Target, an ESAT-6-like protein from Vallitalea: MSKSINVTPETLITQSKNVTTKVEEYETLYKKLISEVESLSSQWKGEGNSAYVTQITAFEPKFRSLQQVLNNYAEFLLKAAKVYRETEGNIVSNAKRLAK

Starting minibinder, 77 residues: LIDKLKKILKLLKNIKENLDDLIDDIEPLGESFSDEAEAEMDVVTADSIDTFVVDVDDLIDMAKPALPVVMKKIKKR

Structure prediction before any mutation:
């Protein structure tokens, strides 16, 4: 199941896409959560439920902050893949020059 | 109302499962990086998720007690 992954440009791109997909699902889930909580406040009138709604609504910046962290990580993976490809390309180009 | 609270609990649990899956994807990759700076980026990202999962657990724990209170209010007219 869980295994060590070889770091290659293709592997990094695949992992970036996987992270991006899961972050999109995460965003859908937390935005729907906030929407359901806001709907709850209209149905549940009283001081007790107001505190609960307030607590969850105050969490939205934390949901967004983590989303940013994860998107930055996905971008980091793409940048790493580009560096690995450029390094490989330079090696091939230099080898061609030396062989002449 | 009860259906709404159950849905909120389900959403919180789904968020936690999604984040746990992300940790499972990230941790093996970090172990494969030979560059210490790249490995640290993986560790920091995984730690950020773990910290947030604790916050999600706190939200779940708040929602569980609220469900019985709402049921009492609905039953009591």
């Amino acid at each position: 199941m869980s295994k060590s992954i070889n770091v290659t440009p293709e592997t990094l791109i695949t992992q970036s896409k996987n992270v991006t997909t899961k972050v999109e699902e995460y965003e859908t889930l937390y935005k729907k959560l906030i929407s359901e909580v806001e709907s709850l406040s209209s149905q549940w009138k009283g001081e007790g439920n107001s505190a609960y709604v307030t607590q969850i609504t105050a969490f939205e910046p934390k949901f967004r902050s983590l989303q940013q962290v994860l998107n930055n990580y996905a971008e980091f993976l793409l940048k790493a893949a580009k560096v690995y490809r450029e390094t490989e390309g330079n090696i091939v180009s230099n080898a061609k020059r030396l062989a002449k | 109302l009860i259906d709404k609270l159950k849905k909120i609990l389900k959403l919180l649990k789904n968020i936690k499962e999604n984040l746990d899956d992300l940790i499972d994807d990230i941790e093996p990759l970090g172990e494969s990086f030979s560059d210490e700076a790249e490995a640290e980026m993986d560790v920091v990202t995984a730690d950020s998720i773990d910290t947030f999962v604790v916050d999600v657990d706190d939200l779940i724990d708040m929602a569980k007690p609220a469900l019985p209170v709402v049921m009492k209010k609905i039953k009591k007219r």

The site is a long, mostly helical surface. The binder's first helix runs along target L40, L33, L29 and Y26, with E36 and K22 as charged partners, while its second follows target F76, Y73, L66, F59 and Y52. All structures and outcomes here are model predictions, not experimental results. Each round is compared with the parent, the best design so far, and only an improvement replaces it.

## Round 1

Relative to the parent, L11D/S48F/L59W greatly weakens the predicted association. The variant has no reliable placement, so its contacts cannot be read. Plausibly, aspartate suits target L33 poorly compared with binder L11, or the larger aromatics crowd the second helix's interface.

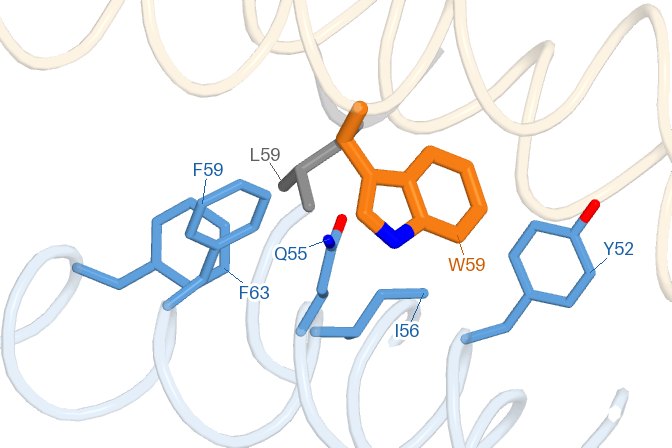
L59W beside target Y52, F59 and F63, with the old side chain gray, the new one orange and target residues blue. Throughout, dashed lines are the polar contacts of just the one model drawn; only those that persist from model to model count as bonds in the text.

## Round 2

I8A/L19N/I49L/F52L is a large predicted setback, again without a dependable binding mode. In the parent, binder I8 meets target L33 and V37, and binder L19 meets target Y26 and L66. Shrinking one and making the other polar may sacrifice hydrophobic burial.

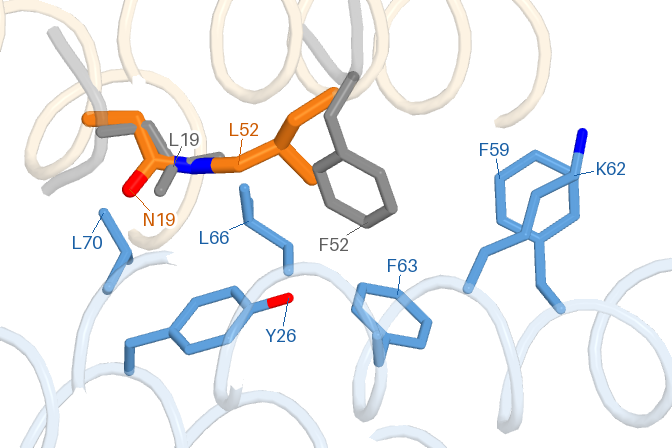
F52L and L19N, laid onto the parent's pose, near target Y26, F63 and L66.

## Round 3

K4R/F52V/A63Y is predicted to be beneficial and becomes the parent. Binder R4 keeps the salt bridge to target E36 and hydrogen-bonds to Q43 instead of S39. Binder Y63 bonds to target Y52's backbone and reaches I56. The smaller binder V52 retains only target F63 and L66, while binder V56 gains F63. No substitution can be credited individually.

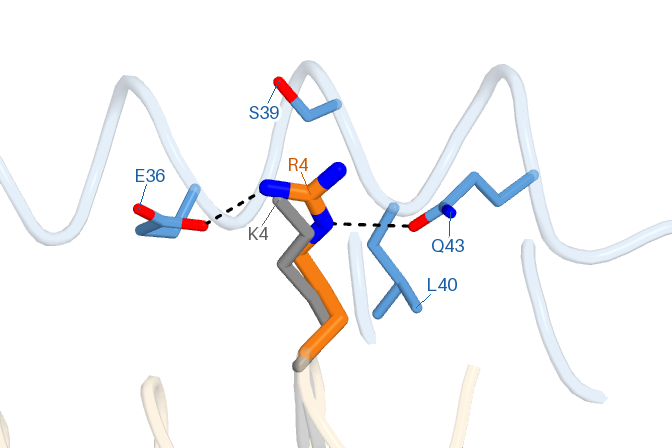
K4R with target E36, S39, L40 and Q43.

## Round 4

Under S34P/E38I, the modelled interaction is essentially unaffected. Isoleucine gives up binder E38's hydrogen bond to target Y84 but keeps F76 and adds L12, perhaps an even trade. Binder P34 only grazes target V7.

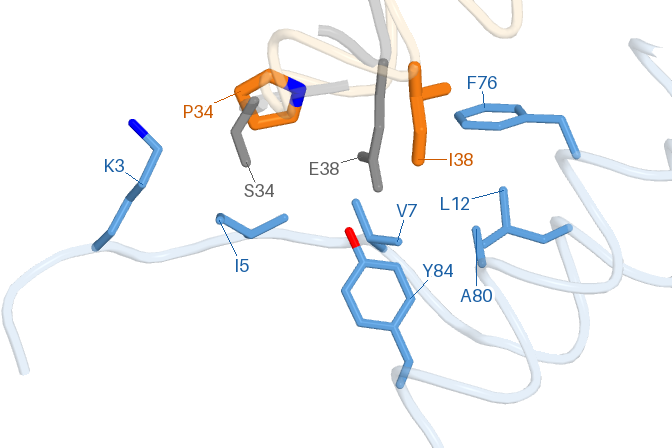
E38I and S34P near target V7, L12, F76 and Y84.

## Round 5

With D42S/A66L, predicted affinity climbs, and both are carried forward. Serine keeps the hydrogen bond to target Y73 without bringing a charge beside the ring. Leucine reaches beyond target Y52 to W44, and binder F33 gains target L77. Either substitution could be responsible.

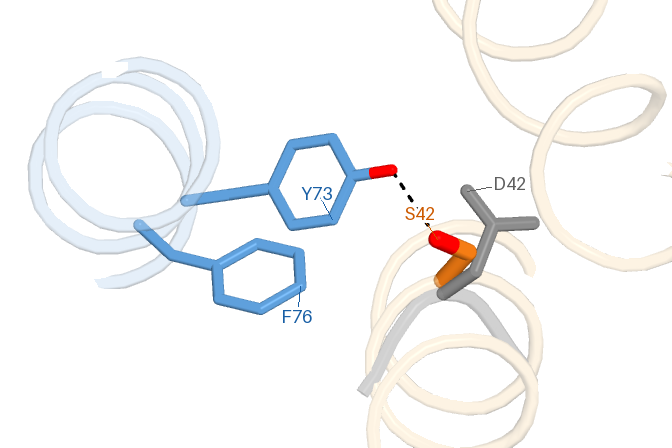
D42S beside target Y73 and F76.

## Round 6

With L11E/L19I/I26L present, the binder's hold is expected to loosen sharply. Binder position 11 moves from target K32, L33 and E36 to K22, E25 and Y26, and position 19 leaves Y26 and L66 for Y73. Binder K7 loses its salt bridge to target E36. The first helix seems to have slid along the target.

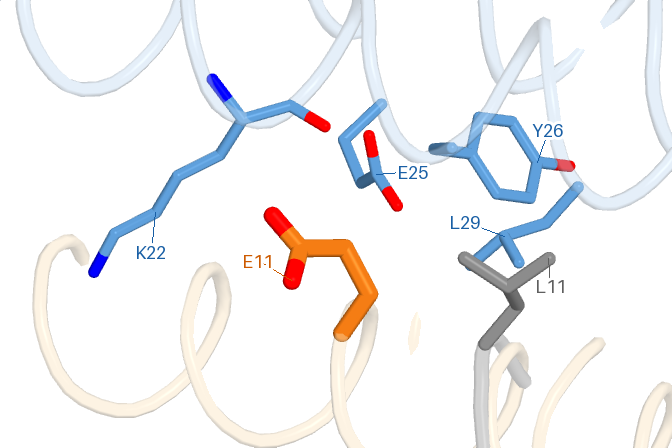
L11E near target K22, E25 and Y26, with the parent laid onto the new pose.

## Round 7

Relative to the parent, L29N/S32E/E38I markedly weakens the computed association. The pose changes, and asparagine keeps none of binder L29's contacts with target Q15, Y73 and L77. Since E38I was tolerated in round 4 and binder S32 hardly engages the target, losing this leucine is the likeliest cause.

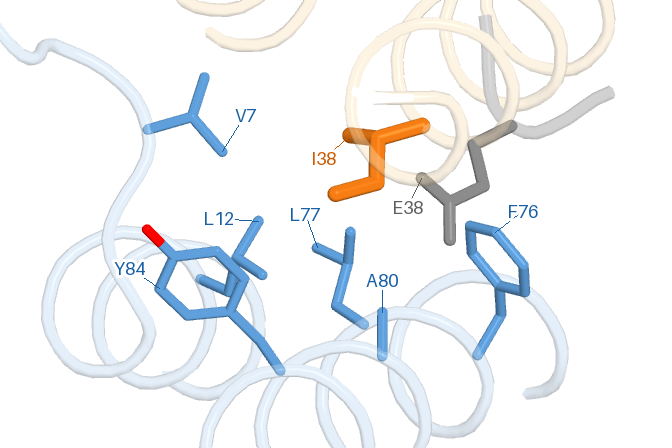
E38I among target L12, F76, A80 and Y84.

## Round 8

L1T/K7Y/M41I is a neutral change in the prediction. Binder Y7 replaces the salt bridge to target E36 with contact along K32 and E36, T1 loses target W44, and I41 still meets target Y73 and F76. Neither lost interaction looks essential.

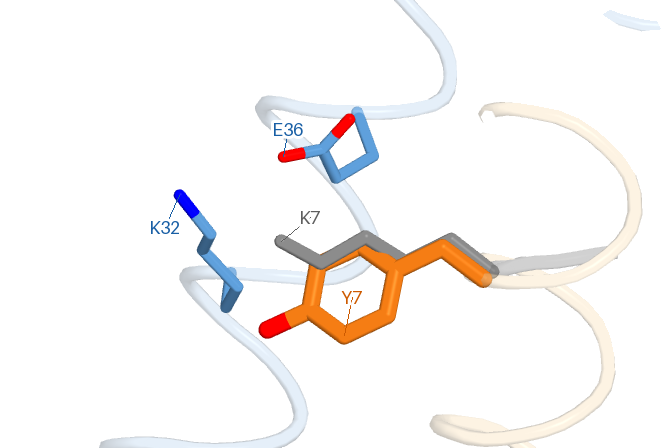
K7Y beside target K32 and E36.

## Round 9

S32E/Y63V is predicted to be inconsequential. Binder position 32 remains peripheral. Valine loses the hydrogen bond and contact with target Y52, but binder M62 picks up target I56, which may compensate.

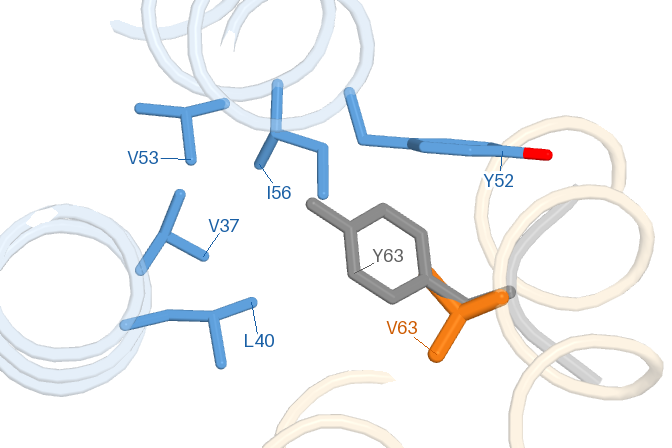
Y63V near target Y52, V53 and I56.

## Round 10

Under L12I/Y63T/L66K, the computed interaction stays about level. Binder I12 still meets target L33, and T63 hydrogen-bonds to target Y52. Binder K66 loses target W44 but rests against Y52, as lysine's long aliphatic stem allows.

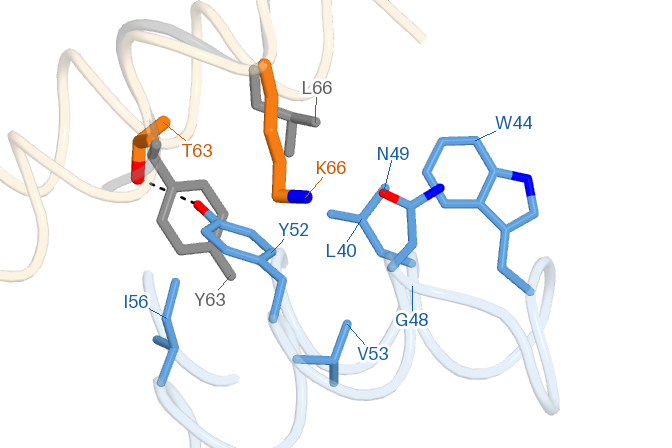
Y63T and L66K near target W44, Y52 and I56.

## Round 11

Where E38N/Y63V/L66K is made, predicted affinity is roughly preserved. Binder N38 keeps target F76 but loses Y84, while K66 hydrogen-bonds to target Y52 and M62 again reaches target I56. These positions appear to accept quite different side chains.

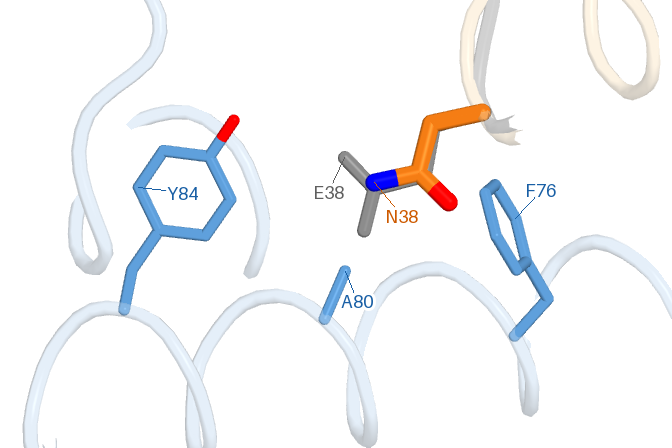
E38N with target F76, A80 and Y84.

## Round 12

Given R4E/L11I/L19R/L59K, the modelled hold loosens considerably. The pose shifts, with binder positions 11 and 19 taking the same displaced partners as in round 6. Binder E4 pairs with target K32 but lies near the like-charged E36. Repulsion may contribute, though both displaced variants share the loss of binder L11 and L19.

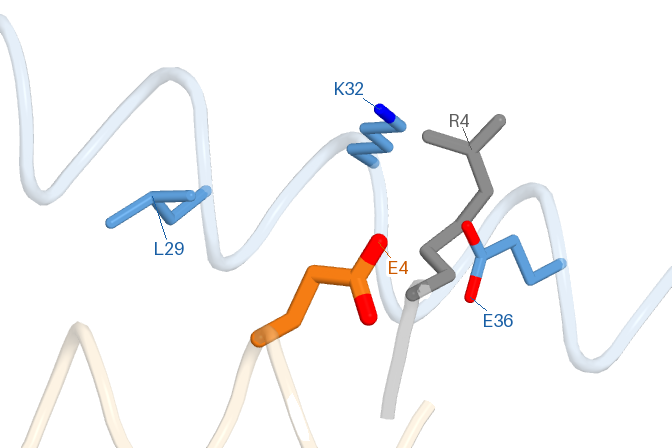
R4E near target K32 and E36, with the parent laid onto the new pose.

## Round 13

Relative to the parent, L1Q/R4K/I15Q/L19R is predicted to associate far more weakly, with no trustworthy pose. Lysine 4 worked in the starting binder, so suspicion falls more on I15Q and L19R. They put polar groups where the parent meets target Y26, Y30, L33 and L66.

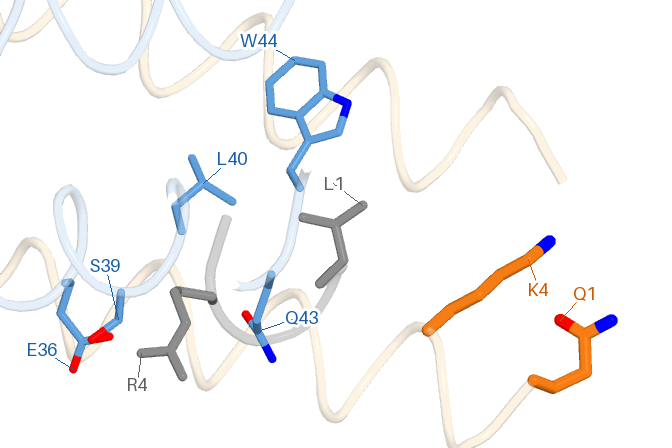
R4K and L1Q, laid onto the parent's pose, near target E36, Q43 and W44.

## Round 14

N14R/I26A/P28W/D55G is a predicted improvement and becomes the parent. Binder R14 adds a salt bridge to target E25 while keeping L29. Binder W28 lies against target I5, T11 and Q15, where proline had no lasting contact. These gains presumably outweigh A26's lost contact with target V19 and G55's lost salt bridge to target K62.

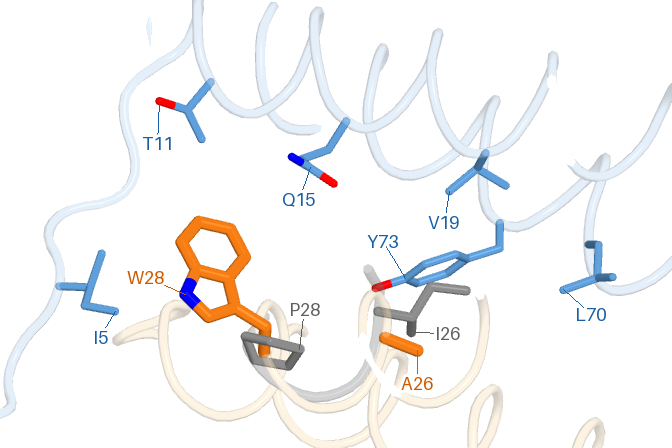
P28W and I26A near target I5, T11, Q15 and Y73.

## Round 15

L1R/K7R/L19R/E38I is predicted to be strongly detrimental, and the model cannot place the variant with confidence. Binder positions 1, 7 and 38 have each tolerated change, which points to L19R: a charge would fit badly between target Y26 and L66.

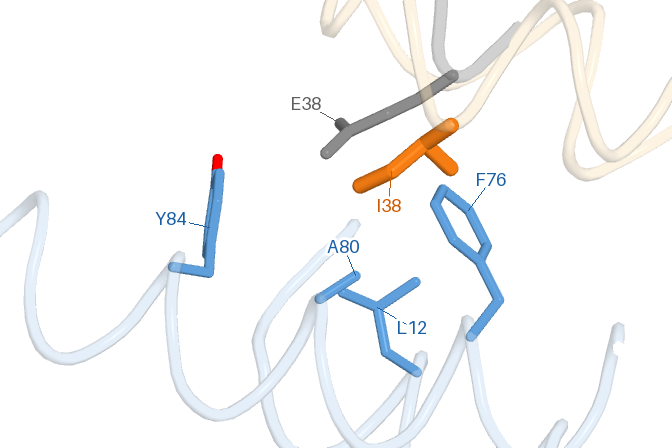
E38I near target L12, F76 and Y84.

## Round 16

Under R14Q/M41F/S42T/Y63F, the predicted interaction is disfavoured. Binder Q14 loses the salt bridge to target E25, T42 the hydrogen bond to target Y73, and F63 the bond to target Y52's backbone. Binder F41 keeps methionine's partners. Y63V lost that backbone bond harmlessly, so the other substitutions are likelier causes.

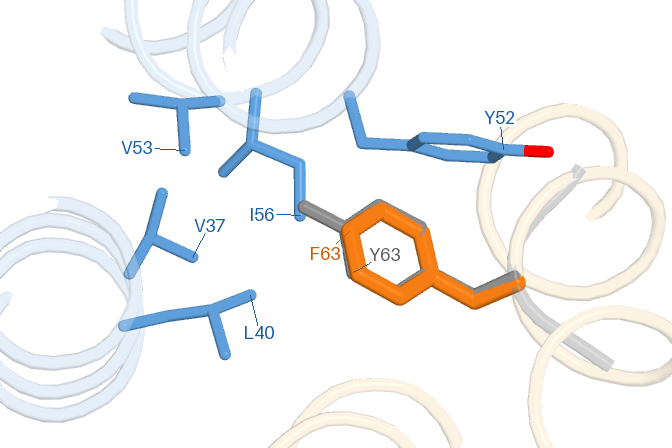
Y63F near target Y52, V53 and I56.

## The best design

The round 14 design, carrying K4R/N14R/I26A/P28W/D42S/F52V/D55G/A63Y/A66L, is predicted to bind far better than the start: LIDRLKKILKLLKRIKENLDDLIDDAEWLGESFSDEAEAEMSVVTADSIDTVVVGVDDLIDMYKPLLPVVMKKIKKR

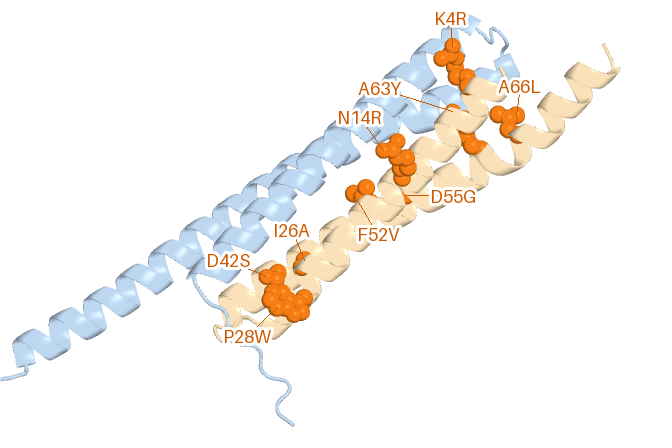
The whole final complex, with the target pale blue, the binder pale orange and side chains that differ from the start as orange spheres.

## What the target wants

The predictions favour a continuous hydrophobic stripe on the binder's first helix. Binder I8, L11 and I15 cover target L33, L19 meets target Y26 and L66, and L29 meets target Y73 and L77. Binder F33, M41, I49, V52 and L59 continue the nonpolar contact along target F76, L70, F63 and F59.

Around this core, the favoured designs have basic side chains at binder 4 and 14, facing target E36 and E25. They also have tryptophan at 28, toward target I5, and serine at 42, bonding to target Y73. Each arrived with other substitutions, so its own contribution is uncertain. Binder positions 1, 7, 32, 38, 63 and 66 look permissive.

The predictions argue against polar side chains in the stripe and against an acid at binder 4. Above all, they favour keeping leucine at binder 11 and 19: every variant replacing either, even with isoleucine, fares far worse, although neither was changed alone.